Reading a helical binder's interface with ImmR

The binder covers a largely hydrophobic surface, edged with charged side chains, along the C-terminal helices of ImmR, a helix-turn-helix transcriptional regulator from Paenibacillaceae. It also reaches the target's N-terminal region.

Target sequence: MTLGERLKQKRKELKMTQADVAKKLGVDNTTISKWESDTYQPDADNLRNLADLLLTTTDYLTGRINDPSESMTQNDTTINVAFSDGFKDFDKLDPEEQEIVMDTVADMIARFKKKKEELRAKKK

Starting binder, a two-helix miniprotein of 65 residues: SREAAIAAEFARIRRFERAIVRALYMMARIVVRKYGAMSRTGRRLLRRIRRLLRAVKRELRKPDN

Predicted complex (target, then binder):
């Protein structure tokens, strides 16, 4: 699959139109069409924004990862150790419980941000 | 040394931040599979996951200094 084909696949999985993607990225509608037809390549910033919007990675869009099961294997083990049993069973939680897990992730991001600010202060 | 200890702690935090990114992608895949990306529940949960991904990726781009 080409970059344009992977882009179109991810957009369709989310049931977004080309116009929906263009509006979110702040680009012209024809730009999305040209990327999906492989007429032009997205630059690095647009590629990152596409990956974020389409809930994928730049590695997948560029074809560096062809097997979704390989990506899943890399992701599962490390985070379960960091986040206790709640992450191990995320798929079994109801939506409200899943939001509680996301609250925990938000708190961890904030805590690491604060710790980095403290470390920068120690550097003078 | 003190400088080496500080650098090691930044590296440790970055490893956790990268793990958070991977976990958020895993959660997004589960949400899409369970609810669909365009359902009311799927859109709500995915919107939150996108916000968290942006926040942690922004932190990963910051220099240590």
């Amino acid at each position: 699959m080409t970059l344009g084909e992977r882009l179109k696949q991810k957009r369709k999985e989310l049931k977004m139109t080309q116009a929906d993607v263009a509006k979110k990225l702040g680009v012209d509608n024809t730009t999305i069409s040209k990327w999906e037809s492989d007429t032009y390549q997205p630059d690095a910033d647009n590629l990152r924004n596409l990956a974020d919007l389409l809930l994928t990675t730049t590695d997948y869009l560029t074809g560096r990862i062809n097997d979704p099961s390989e990506s899943m294997t890399q992701n599962d083990t490390t985070i379960n150790v960091a986040f206790s049993d709640g992450f191990k069973d995320f798929d079994k939680l109801d939506p409200e419980e899943q939001e509680i897990v996301m609250d925990t992730v938000a708190d961890m991001i904030a805590r690491f941000k604060k710790k980095k600010e403290e470390l920068r202060a120690k550097k003078k | 040394s003190r400088e080496a200890a500080i650098a090691a702690e930044f590296a440790r935090i970055r490893r956790f931040e990268r793990a958070i990114v991977r976990a958020l992608y895993m959660m997004a895949r589960i949400v899409v599979r369970k609810y669909g990306a365009m359902s009311r529940t799927g859109r709500r949960l995915l919107r939150r996951i996108r916000r968290l991904l942006r926040a942690v990726k922004r932190e990963l781009r910051k220099p240590d200094n």

All structures and binding outcomes here are computed predictions, not assay results. Each mutant is built on the baseline, the best design so far, and its changes are dropped unless it becomes the new baseline. Changes always belong to the binder.

1. Problem: How would E17P/T41A/R44Y alter the interaction with the target? Solution: It is predicted to weaken it greatly. In helix 1, P17 trades a salt bridge with target K116 for packing on F112. In helix 2, A41 lets go of target P95, and Y44 replaces a salt bridge to E99 with a hydrogen bond and packing. Lost charge pairs and proline's tendency to disrupt helices may both contribute.

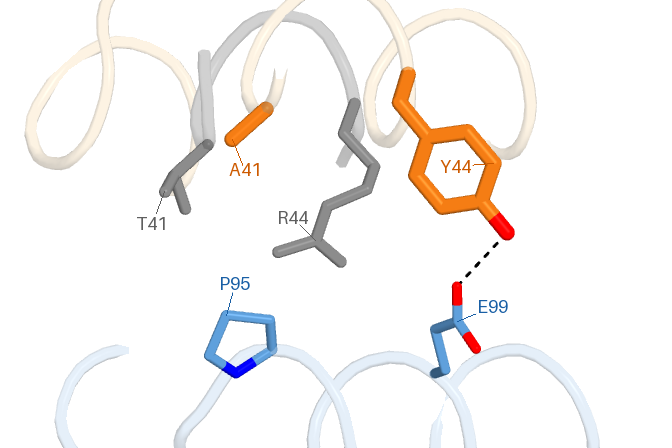
R44Y and T41A near target P95 and E99, with old side chains gray, new ones orange and target residues blue. Here and below, any dashes link polar atoms that lie close in one sampled model; the text follows the consensus of the predictions, so the two can differ.

2. Problem: Is I30R/L52F/P63W predicted to strengthen or weaken binding? Solution: To weaken it. R30 gains a salt bridge with target D91 but gives up hydrophobic contact with F90. F52 keeps leucine's partners, target M102, V105, A106 and I109, though its ring may fit less comfortably. In the tail, W63 packs on target K116 and R120 but loses a backbone hydrogen bond. No single cause is isolated.

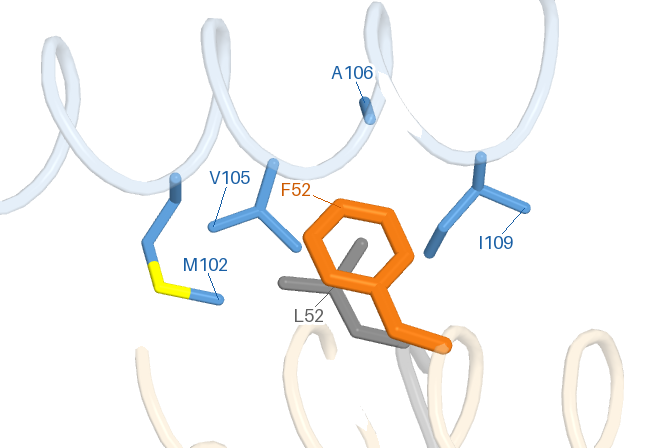
L52F with target M102, V105, A106 and I109.

3. Problem: Does A19G/R29H/K57I improve the fit to the target? Solution: No, predicted binding is about the same. G19 loosens a contact with target I79, H29 drops a faint one with S71 and M72, and I57 only grazes T57. Little contact is at stake.

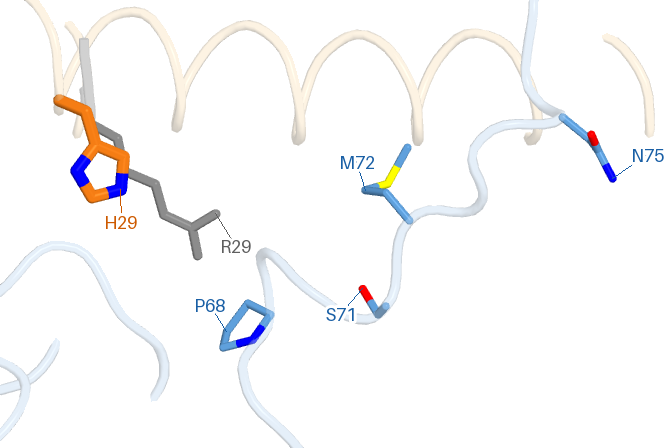
R29H near target P68, S71, M72 and N75.

4. Problem: After R22T/M38Y/L52I, does predicted binding go down? Solution: No, it stays roughly level. T22 merely brushes the target. In the loop between the helices, Y38 gains packing on target M16 and a hydrogen bond to D20, while I52 loses V105 and I109. Gain and loss may cancel.

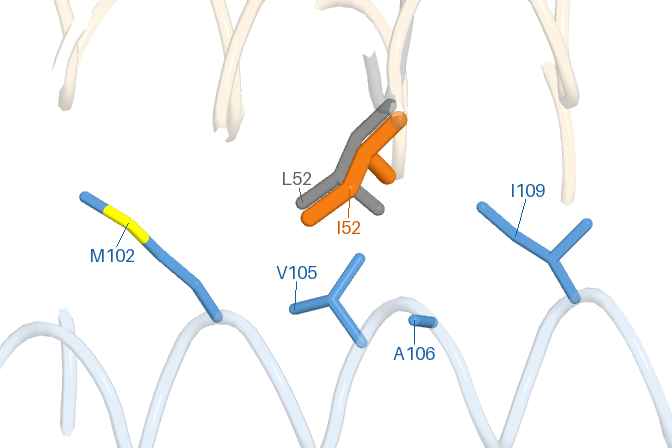
L52I beside target M102, V105, A106 and I109.

5. Problem: What is R22S/R29Q/L60Q expected to do to the interaction? Solution: Very little. The replaced residues have at most faint contacts here, which may explain the tolerance. S22 settles against target M72, while Q29 and Q60 just skim S69 and K116, respectively.

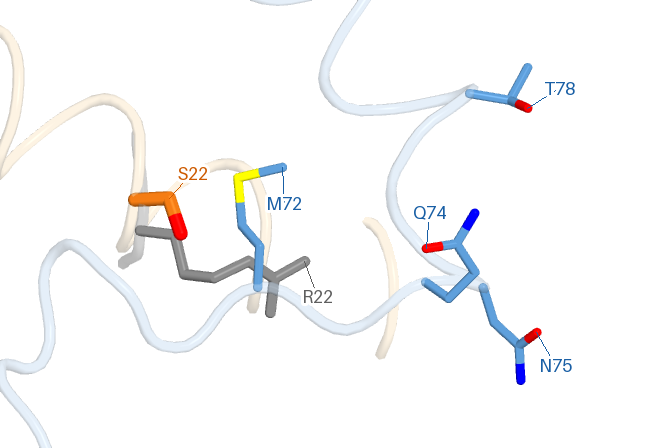
R22S near target M72, Q74, N75 and T78.

6. Problem: Is F16A/I30V predicted to tighten or loosen binding? Solution: Neither, to any clear degree. A16 loses target A82 but still meets F112, and V30 retains F90 and D91. Smaller hydrophobic side chains seem sufficient at both helix 1 sites.

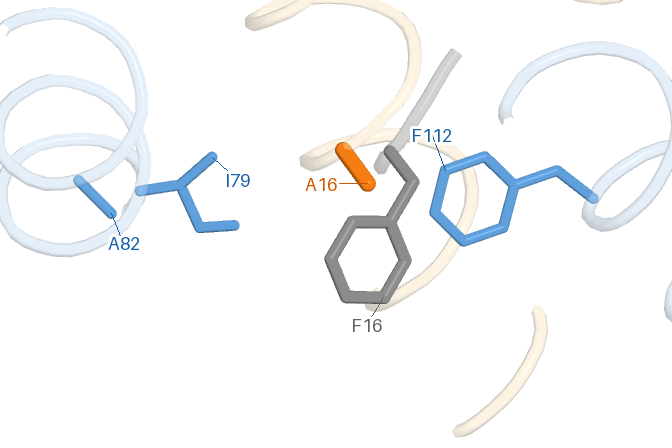
F16A with target I79, A82 and F112.

7. Problem: Does Y25H/R48K make the interface more complementary? Solution: No, modelled binding is essentially unchanged. H25 hydrogen-bonds to the target backbone at L55, where tyrosine used T56. K48 keeps the salt bridge to target D103 and adds one to E99. Both preserve the kind of interaction their predecessors made.

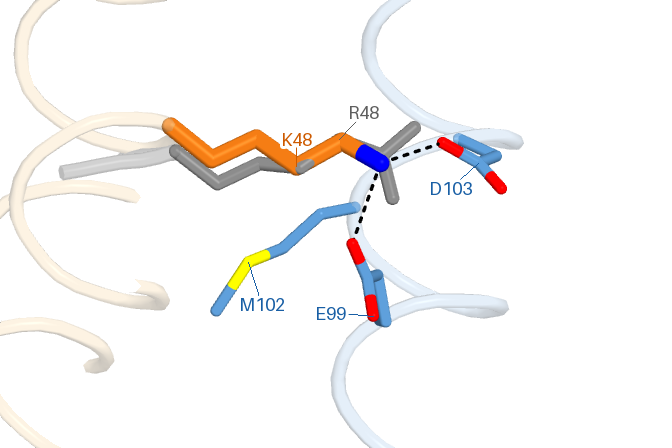
R48K with target E99, M102 and D103.

8. Problem: Does predicted binding fall with F10D/N65R? Solution: No, it holds about steady. D10 surrenders most of the packing on target K116, L119 and R120, and terminal R65 loses a hydrogen bond to K123. The contacts do not explain this tolerance, though aspartate may suit such basic surroundings.

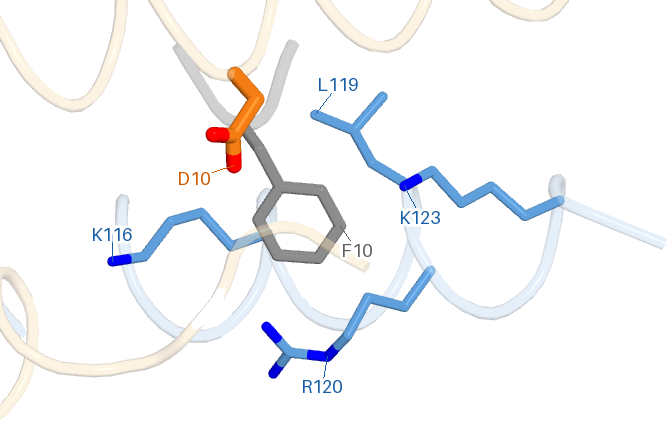
F10D near target K116, L119, R120 and K123.

9. Problem: How would E9Q/Y25H/I30V affect the interaction? Solution: It is predicted to strengthen it, and this becomes the baseline. Q9 still packs on target L119, H25 bonds to the L55 backbone, and V30 keeps F90 and D91. Elsewhere on helix 1, R15, R18 and R22 gain contacts with target I79, D76 and N80, respectively, suggesting a small repositioning. Y25H and I30V each appeared in neutral mutants, but E9Q is never tested alone, so credit stays with the combination.

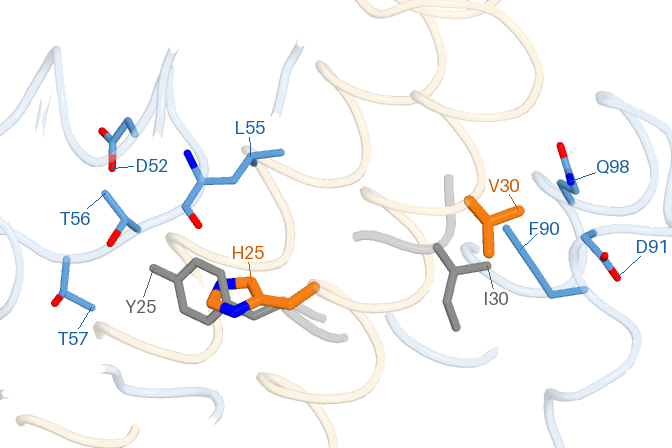
Y25H and I30V with target L55, T56, F90 and D91.

10. Problem: Is R22S/L52I predicted to strengthen or weaken binding? Solution: To weaken it. In this baseline, R22 hydrogen-bonds to the target backbone at S69 and S71 and packs on M72 and N80, and serine keeps little of that. I52 again loses target V105 and I109. Both changes appeared in neutral mutants earlier, so perhaps R22 now has more to lose, or nothing offsets the isoleucine.

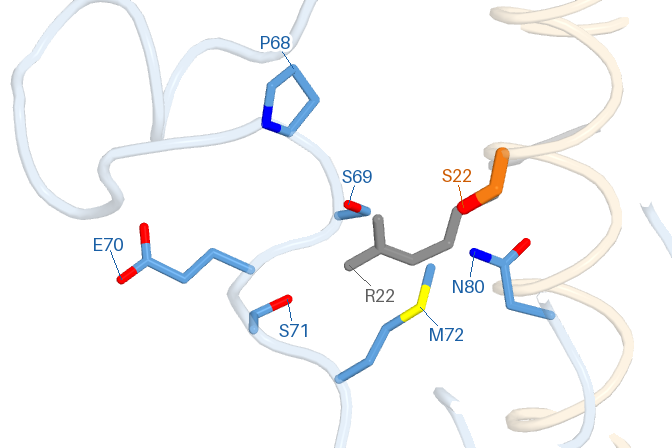
R22S near target S69, S71, M72 and N80.

11. Problem: Does R43E/K57R improve complementarity with the target? Solution: Yes, predicted binding improves, and this becomes the baseline. On helix 2, R43 sits near the like-charged target K24, whereas E43 forms a salt bridge with it. R57 shifts a hydrogen bond from the target's T56 backbone to L55 and packs on T56 and T57. Turning repulsion into attraction plausibly helps, though either change could contribute.

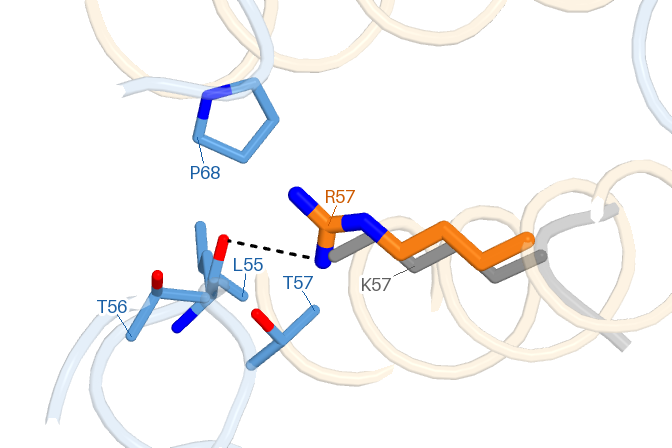
K57R with target L55, T56, T57 and P68.

12. Problem: After F16A/R48K, does predicted binding drop? Solution: No, it stays about level. A16 loses target I79 but keeps F112. K48, like arginine, packs on target M102 and pairs with D103, so either basic residue seems to serve.

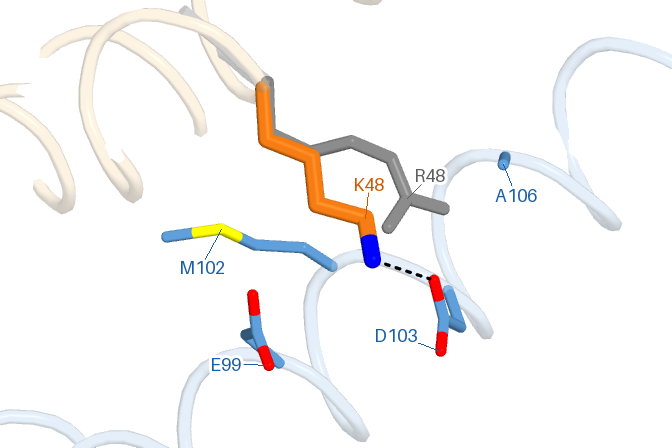
R48K beside target E99, M102, D103 and A106.

13. Problem: How would F16A/S39T/R48K alter the interaction? Solution: It is predicted to leave it much the same. A16 and K48 behave as in mutant 12, and loop position 39 has no lasting target contact as serine or threonine.

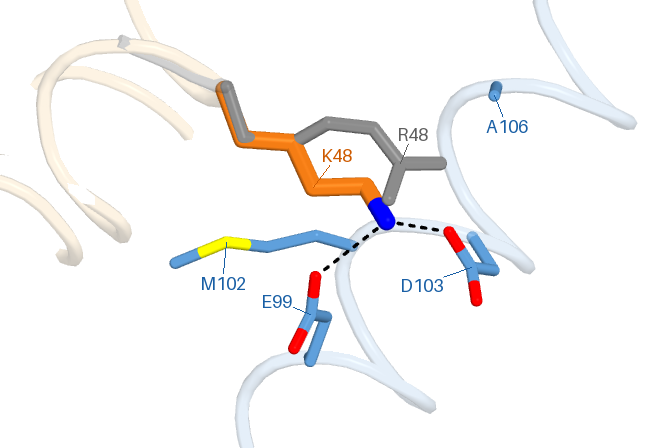
R48K near target E99, M102, D103 and A106.

14. Problem: Is F16A/H25Q/R48K expected to strengthen or weaken binding? Solution: To weaken it. Only H25Q separates this from the neutral mutant 12, so it accounts for the difference. Q25 loses the hydrogen bond to the target's L55 backbone and only grazes S69 and E70. Histidine and tyrosine both bond to that stretch of backbone, suggesting that a ring helps position the polar group.

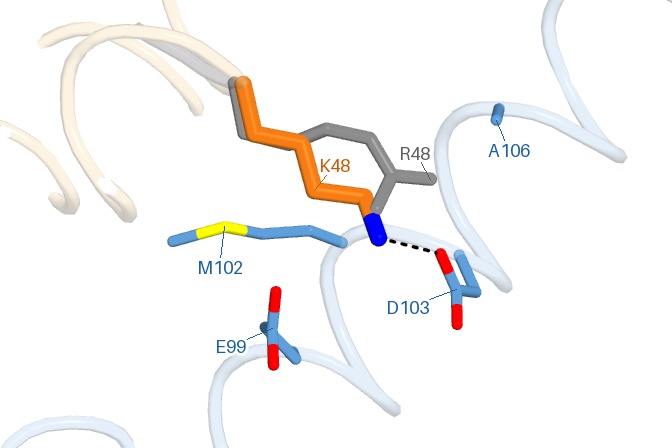
R48K with target E99, M102, D103 and A106.

15. Problem: Does V31Y/R33V/R48E improve the fit? Solution: No, predicted binding worsens sharply. V33 loses the salt bridge to target D91 and touches K15 instead. E48 loses the one to D103 and brings negative charge to an acidic patch, a likely penalty. Y31 packs on target F90, but its bulk may disturb the neighbours, since binder I20 loses target F83. These effects are not separated.

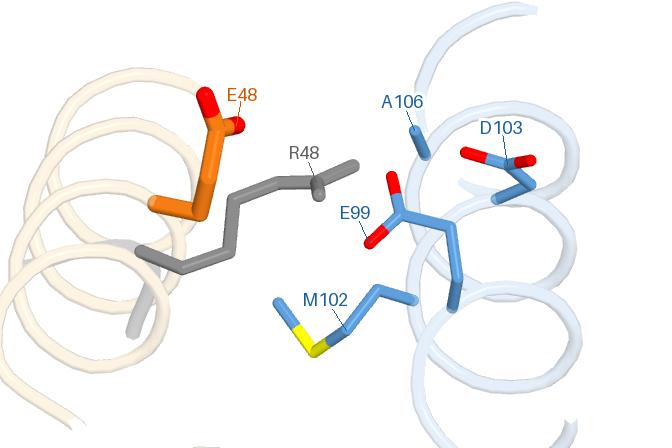
R48E near target E99, M102, D103 and A106.

16. Problem: Does predicted binding decline with R2Y/R15L/E17D? Solution: No, it is about unchanged. Y2 drops a marginal contact with target K122, and L15 largely releases N75, D76 and I79, suggesting these contacts are dispensable. D17, although shorter than glutamate, keeps the salt bridge to target K116.

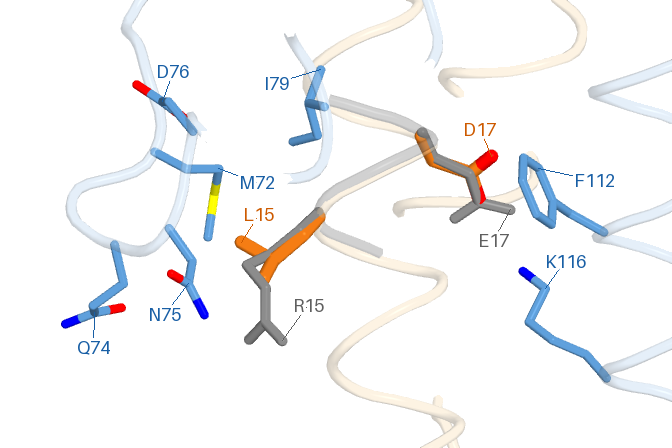
R15L and E17D with target N75, D76, I79 and K116.

17. Problem: What would A19Y/V31M/R50Y do to the interaction? Solution: It is predicted to weaken it greatly. Y19 packs on target I79 rather than F83, and M31 presses on F90. Y50 exchanges contact with the acidic target D52 for L53, keeping L55. Crowding at 19 or 31, or the lost positive charge, could be responsible.

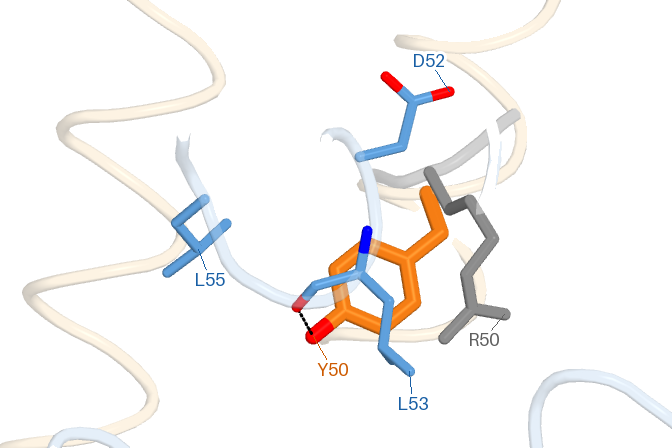
R50Y with target D52, L53 and L55.

18. Problem: Is F16G/R48K predicted to strengthen or weaken binding? Solution: Neither; it stays about the same. G16 scarcely reaches target F112, while K48 pairs with E99 and D103. Again the ring at 16 appears dispensable, at least alongside K48.

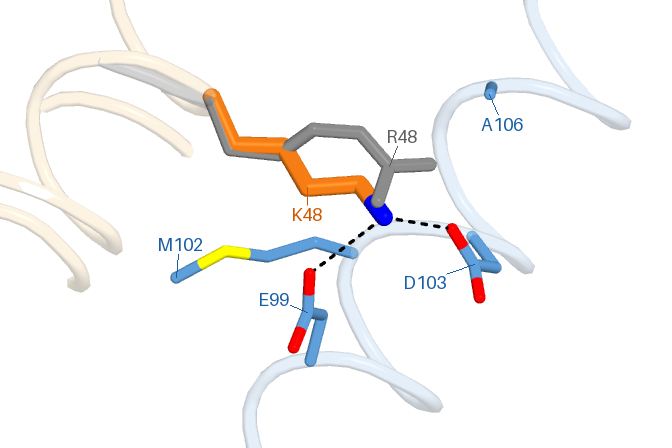
R48K beside target E99, M102, D103 and A106.

The best design overall is mutant 11, carrying E9Q/Y25H/I30V/R43E/K57R. It is predicted to bind far better than the start, with a confidently modelled interface.

Final binder: SREAAIAAQFARIRRFERAIVRALHMMARVVVRKYGAMSRTGERLLRRIRRLLRAVRRELRKPDN

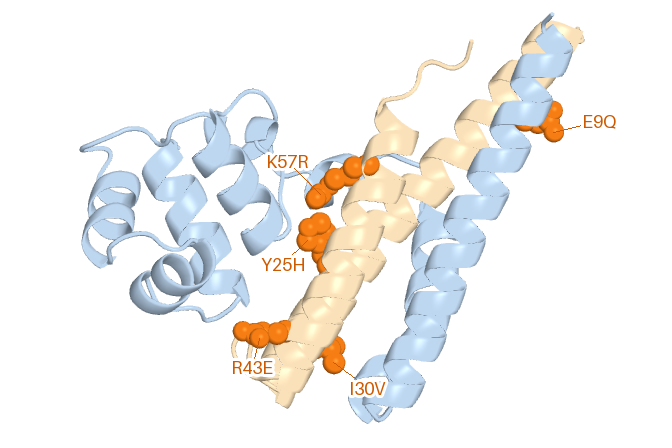
The final complex, target pale blue and binder pale orange, with side chains that differ from the start as orange spheres.

The predictions favor a hydrophobic core with matched charges around it. Binder I20, A23, L24, M27, L45, I49, L52 and V56 cover the target surface running through F83, F87, F90, M102, V105 and I109, though of these only L52 was varied. Leucine fares best there, and valine suits position 30.

Around that core, the predictions favor acidic residues at 17 and 43, facing target K116 and K24, and arginine or lysine at 48, facing D103. They support keeping R22 near target M72 and N80, and R33, R44 and R50 near D91, E99 and D52, although these were changed only in combinations. H25 and R57 supply hydrogen bonds to the target's L55 backbone. Positions 16 and 39 appear forgiving.

The clearest single change to avoid is glutamine at 25. Proline at 17, an acid at 48 and larger side chains at 31 or 19 appear only in mutants predicted to bind far worse, so they are suspect, though their individual costs are unknown.